Q: The target is the small subunit of molybdopterin converting factor from unclassified Halobacteriales, possibly just one domain: MRWKLFATLAETAGTSKLDVAADSAEPTLREAVDALLVAEPELETQLLDSEGELRSHIHLLCDGEDPFRAADGWETDVAAVDEIALFPPVTGG

The starting nanobody, numbered sequentially along its chain: DVQLQASGGGSVQAGGSLRLSCVASQNIDRFRILGWYRQVPGSQRERVALIAGSAIEYAGSVEGRFTISRDNAKNSIYLQMNNLKPEDSAVYYCRASRYEPYWGQGTQVTVSS

Here is the predicted structure of the unmutated complex.
Amino acid sequence: MRWKLFATLAETAGTSKLDVAADSAEPTLREAVDALLVAEPELETQLLDSEGELRSHIHLLCDGEDPFRAADGWETDVAAVDEIALFPPVTGG
Amino acid sequence: DVQLQASGGGSVQAGGSLRLSCVASQNIDRFRILGWYRQVPGSQRERVALIAGSAIEYAGSVEGRFTISRDNAKNSIYLQMNNLKPEDSAVYYCRASRYEPYWGQGTQVTVSS
């Protein structure tokens, strides 16, 4: 899975682009994010809240589409997705 | 709060094996990231092996020799360490996090040549 990380997320990971090997031929979004987190565990507090859900101001796009609005959220099949982009909260200044 | 109790360390000759265990005070299904780190005096803790869901990542120096696993029924995570080398000597810490990381107290592994 190709990940595109923006702003403070890229600073935490040390790169704006990250390739993470998939363990499954048909991964869910949850599984893809889990693979990202074992590769970059310091991203956990920036991406997830204390309940394990995506933080409300983080935007996640699978090939430009929001899977929490237009698909099955965490259970979305991402096998055909080329890139997942993560945008941090918008901050003033 | 969450408590993690690490055990299974000890002294072994190079080429030997040890199995580390870490028992959590809560159901380990509540955590997103589980794993093991190690620390040599004077150095920072380094990642050894992590699990999140079905995803597993190993440090390159231990890949093929160490195996991380978990048993949700026993609230436990394990590290099977085979073909141990003197370079593996360290205090091994288990870690669990859903948001903030929790750490075990550590267990000493000493590998003699």

A: All structures and binding effects here are predicted by computation, not measured in a laboratory.

Q: Binder A52, in CDR2, rests against target D34. Is predicted binding stronger or weaker with A52I?

A: Much weaker, so the starting design remains the current lead. No reliable pose emerges. Isoleucine branches right beside the backbone, which may be awkward here.

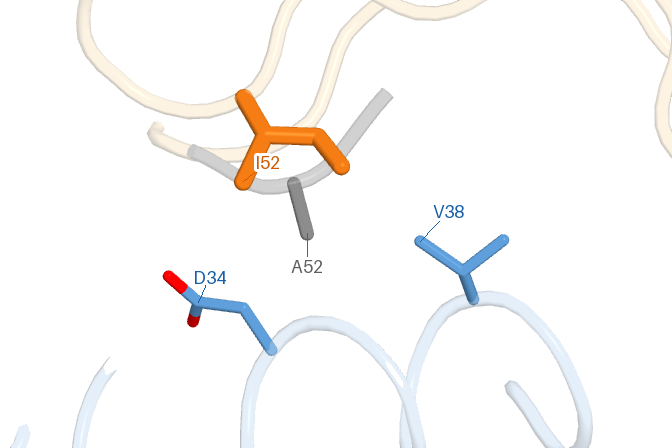
A52I near target D34 and V38, with the old side chain gray, the new one orange and target residues blue. Throughout, dashed lines are the polar contacts of just the one model drawn; only those that persist from model to model count as bonds in the text.

Q: Binder I33, in CDR1, touches target L37, P41 and E44, while A52 meets D34. Does I33F with A52V weaken or strengthen the modelled association?

A: It weakens it greatly, and the binder's placement becomes uncertain. Phenylalanine could crowd the helical surface, and valine branches like isoleucine, but their effects cannot be separated.

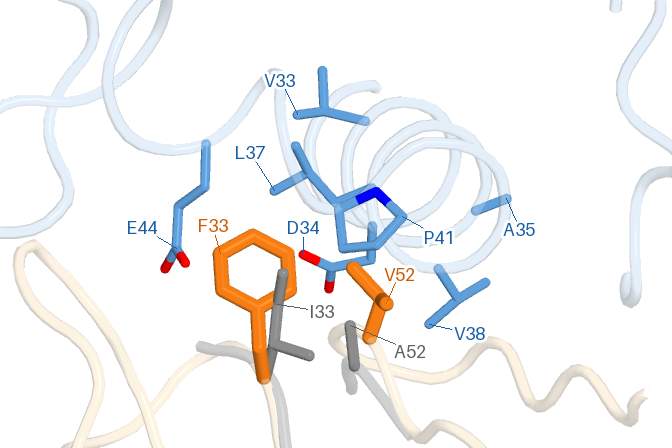
I33F and A52V laid onto the earlier pose, near target D34, L37, P41 and E44.

Q: Binder Y99, in CDR3, lies against target T45, D49 and S50. Is Y99S predicted to bind better?

A: Yes, and it becomes the current lead. S99 touches D49 and hydrogen-bonds to R55 and the backbone of L48, while its own backbone bonds to E44. A small polar residue probably nestles closer to this target loop than a ring can.

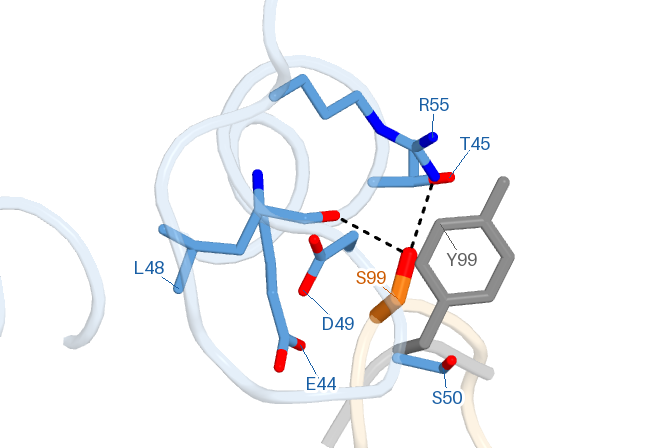
Y99S among target E44, T45, L48, D49, S50 and R55.

Q: Back at binder A52, beside target D34, does A52Y send predicted binding up, down or flat?

A: Flat, so the edit is not kept. Tyrosine reaches D34, A35 and V38, but the pose shifts. Binder I33 trades P41 and E44 for D34 and V38, and the gains and losses may cancel. Size alone apparently does not explain the isoleucine result.

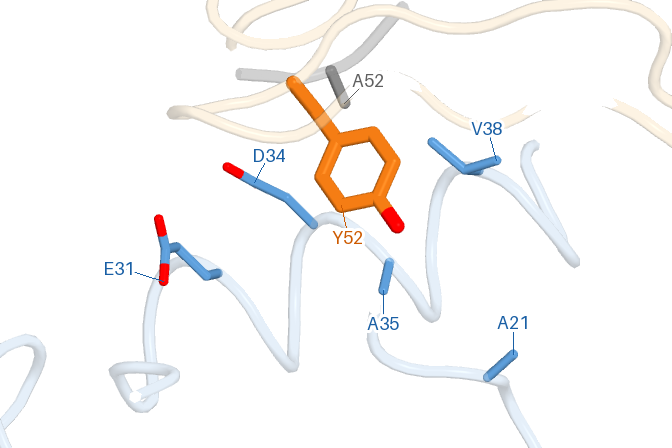
A52Y near target E31, D34, A35 and V38.

Q: In CDR3, S97 hydrogen-bonds to target E44, and S99 to E44, L48 and R55. Is expected binding stronger or weaker with S97V and S99D?

A: Far weaker, without a dependable pose. Valine has no hydroxyl, and aspartate brings negative charge toward target E44 and D49. Either could be responsible.

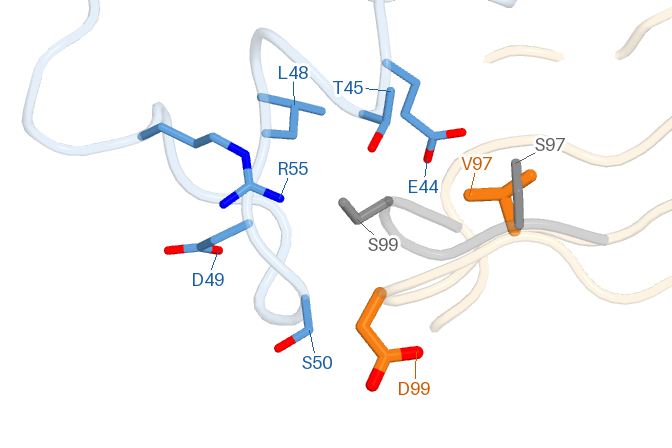
S97V and S99D laid onto the earlier pose, near target E44, L48, D49 and R55.

Q: In CDR2, I51 grazes target V38 and E57 rests on it. In CDR3, R98 touches target S50 and bonds to its backbone. Do I51V, E57N and R98Q together weaken or strengthen the predicted association?

A: They strengthen it, and all three enter the current lead. V51 and N57 meet V38 as before, while Q98 touches S50 without the bond. Several contacts disappear, including binder R47's bond to the V38 backbone, so contacts don't explain the gain. Removing E57's charge might suit this acidic target, but no edit is isolated.

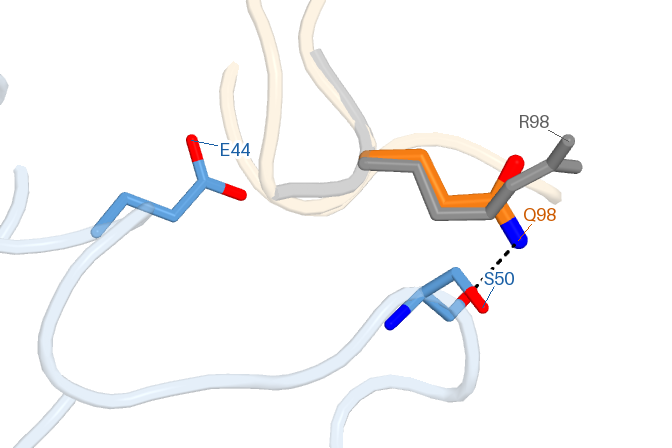
R98Q near target E44 and S50.

Q: The binder's R30, in CDR1, has no steady target contact, and Q98 touches target S50. Is R30S with Q98R predicted to be the better binder?

A: Yes, and both are carried forward. S30 also lacks a steady contact, and the restored R98 only brushes E44 and S50. Binder R32 now reaches target L48, so the benefit may be indirect, with neither edit clearly responsible.

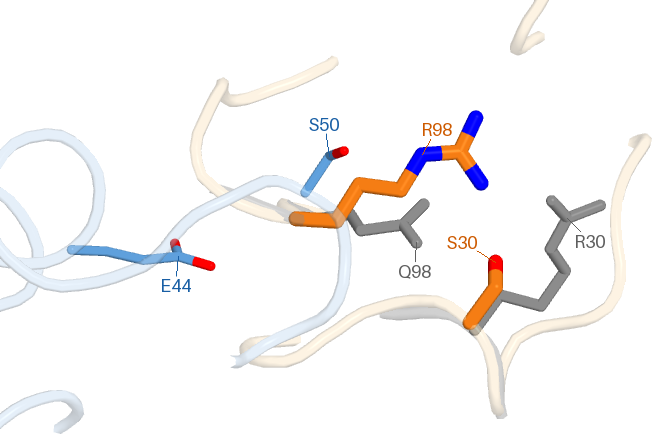
Q98R and R30S, shown with target E44 and S50.

Q: Binder S99 bonds to target E44, L48 and R55. Up, down or flat: what does S99Y do to computed binding?

A: Down, sharply. Tyrosine lies against T45, D49 and S50 and bonds to R55, but the bonds to E44 and L48 vanish, as does binder R32's contact with L48. This supports the idea that serine fits the loop more closely.

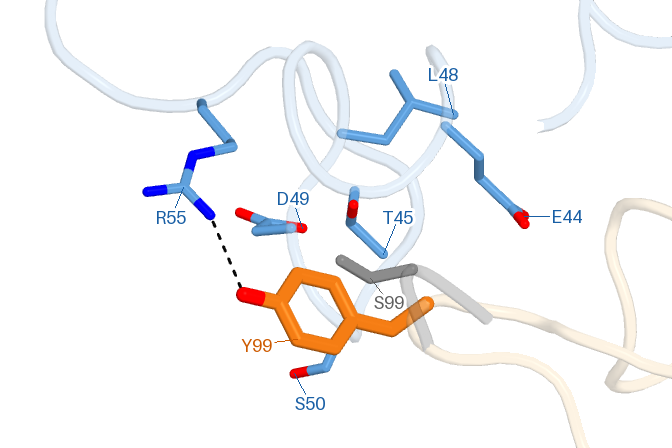
S99Y among target E44, T45, L48, D49, S50 and R55.

Q: Binder S97 hydrogen-bonds to target E44. Is modelled binding stronger or weaker with S97N?

A: Much weaker. Asparagine still bonds to E44 and also presses against it, but binder S99 loses its bonds to E44 and L48. The longer side chain probably nudges CDR3 out of position.

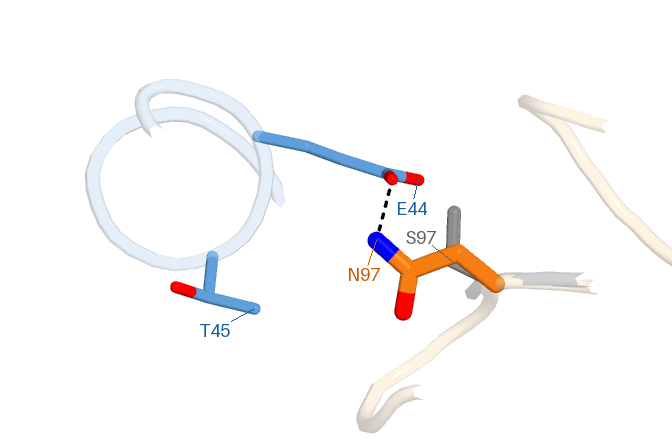
S97N near target E44 and T45.

Q: Binder A52 still sits against target D34. Does A52G weaken or strengthen the predicted association?

A: It weakens it. Glycine only skims D34 and V38. Binder R95 gains a salt bridge to E44, but I33 leaves P41, A55 leaves D34, and S99 loses its E44 bond. Having a side chain here may help seat CDR2.

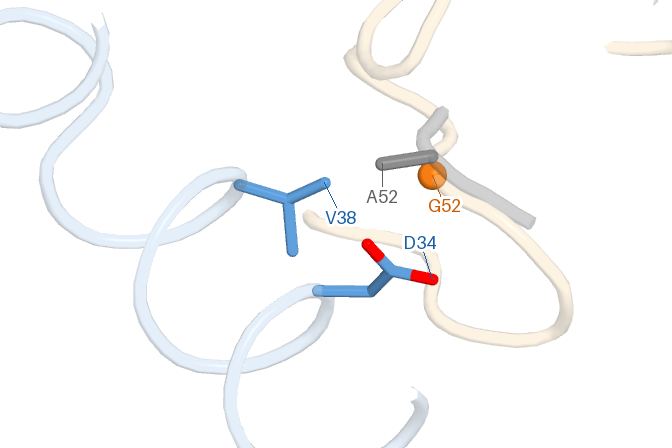
A52G near target D34 and V38.

Q: In CDR2, A55 touches target D34 and A35, and N57 touches V38. Is A55V with N57V predicted to bind better?

A: No, far worse. Both valines keep those partners, and binder S99 loses contact with D49. That small change hardly explains so large a drop.

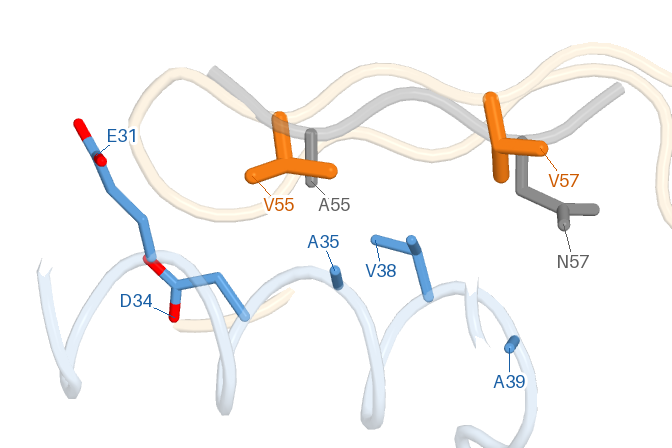
A55V and N57V near target D34, A35 and V38.

Q: Binder N57 meets target V38, R95 in CDR3 grazes P41 and E42, and S97 bonds to E44. With N57Y, R95E and S97G, is expected binding up, down or flat?

A: Far down, with no trustworthy pose. Glutamate might be repelled by target E42 and E44, and glycine lacks serine's hydroxyl, but the three edits are entangled.

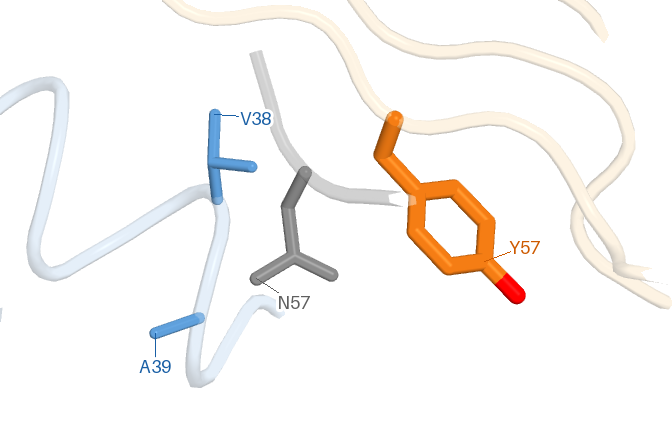
N57Y near target V38 and A39.

Q: Binder R32, in CDR1, forms a salt bridge with target D34 and touches E44, L48 and the target's like-charged R30. Is predicted binding stronger or weaker with R32S?

A: Much weaker. Serine barely reaches E44, L48 and G52, the D34 bridge is gone, and binder S99 loses its L48 bond. Arginine's reach and charge seem to outweigh any repulsion from target R30.

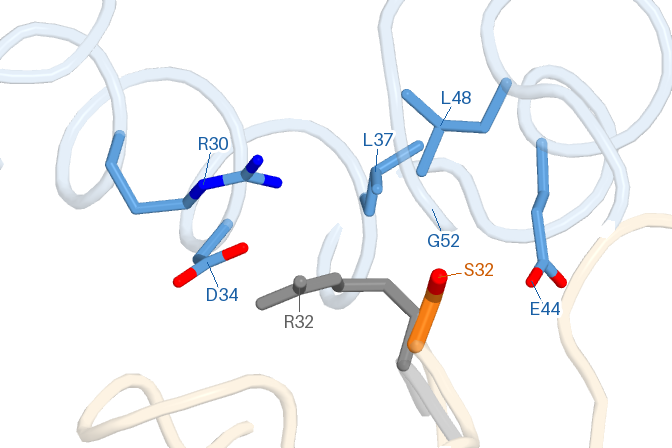
R32S among target R30, D34, E44, L48 and G52.

Q: Binder S97 bonds to target E44. Does S97G alone weaken or strengthen the computed association?

A: It weakens it severely. Glycine only brushes E44, and binder S99 loses its bonds to E44, L48 and R55, although R95 gains a salt bridge to E44. Taken with the asparagine result, this suggests that serine's short hydroxyl-bearing side chain positions the neighbouring bonds.

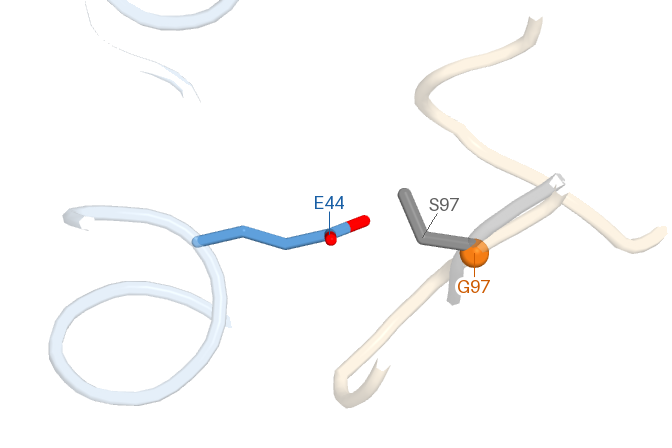
S97G beside target E44.

Q: Binder R32 bridges to target D34, N57 touches V38, and S99 bonds to E44, L48 and R55. Is the design with R32H, N57Y and S99G predicted to be better?

A: No, much worse. H32 touches only L48, Y57 stays on V38, and G99 keeps just its backbone bond to E44. New contacts elsewhere, including binder R95's salt bridge to E42, apparently cannot compensate, though no single edit can be blamed.

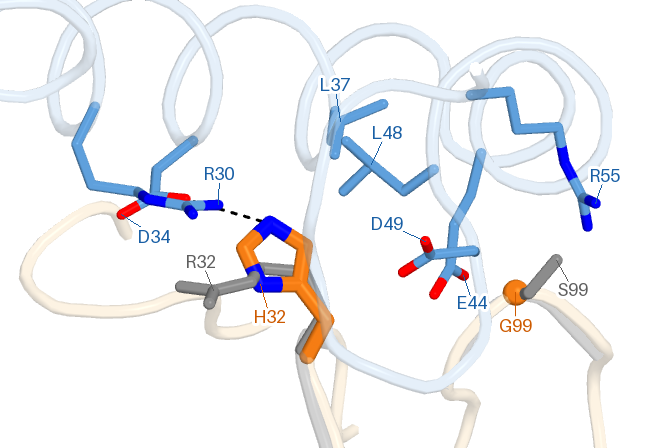
R32H and S99G near target R30, D34, E44, L48 and R55.

Q: Binder G53, in CDR2, skims target D34, R98 brushes E44 and S50, and S99 bonds to E44, L48 and R55. With G53H, R98K and S99F, does modelled binding go up, down or flat?

A: Steeply down. H53 hydrogen-bonds to D34, while binder R32's salt bridge moves from D34 to E44. K98 grazes E44, and F99 lies against T45, D49 and S50 without serine's bonds. The resemblance to S99Y makes the ring a suspect, though not the only one.

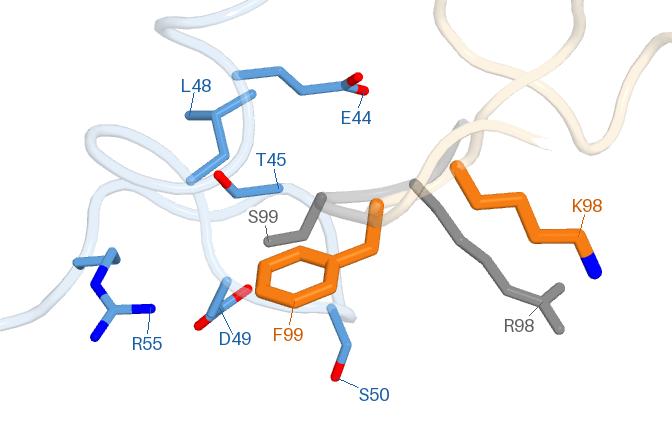
S99F and R98K near target E44, T45, D49, S50 and R55.

Q: Binder G53 only skims target D34. Is expected binding stronger or weaker with G53F?

A: Far weaker. The ring adds no firm contact, while binder R32 loses L48 and S99 loses D49. CDR2 may need glycine's flexibility, but the contacts leave the cause unclear.

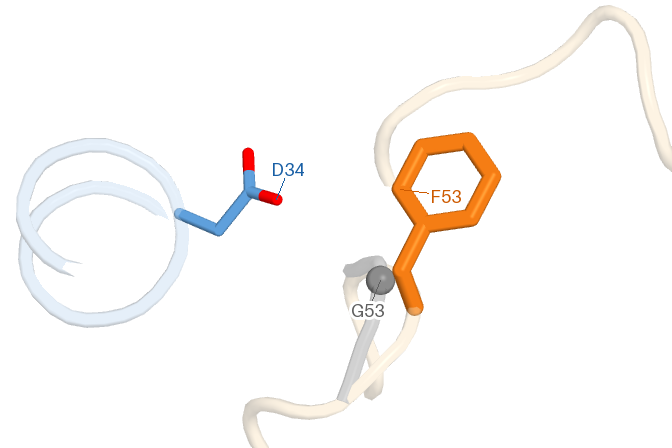
G53F beside target D34.

Q: Which design is best overall?

A: The current lead, carrying R30S, I51V, E57N and Y99S, is predicted to bind far better than the start, with a confidently modelled interface: DVQLQASGGGSVQAGGSLRLSCVASQNIDSFRILGWYRQVPGSQRERVALVAGSAINYAGSVEGRFTISRDNAKNSIYLQMNNLKPEDSAVYYCRASRSEPYWGQGTQVTVSS

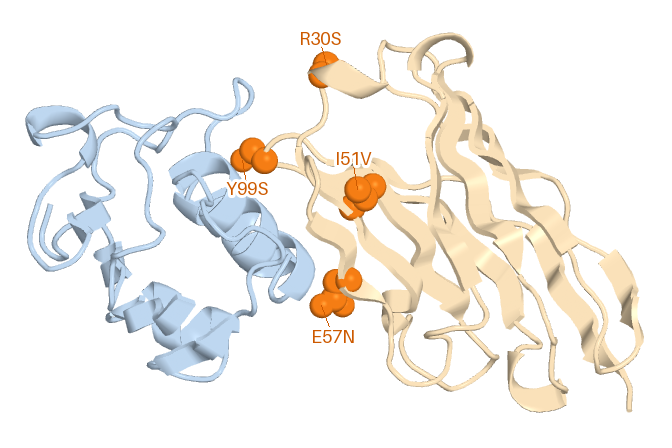
The final complex, with the target pale blue, the binder pale orange and side chains that differ from the start as orange spheres.

Q: What does this target want from a binder?

A: The predictions favor small hydroxyl-bearing residues in CDR3: S97 bonding to target E44, and S99 bonding to E44, L48 and R55. They also favor a long, positive side chain at binder position 32, bridging to D34.

Binder I33 and L50 supply hydrophobic contact across target L37, V38 and P41, while A52, A55 and N57 lie along D34, A35 and V38. Support for most of these rests on contacts or combined edits. At binder position 52, alanine suffices and tyrosine is tolerated.

The predictions argue against isoleucine or glycine at binder position 52, phenylalanine at 53, serine at 32, asparagine or glycine at 97, and tyrosine at 99. Adding acidic residues to CDR3 also looks unfavorable, though that evidence comes only from combined edits.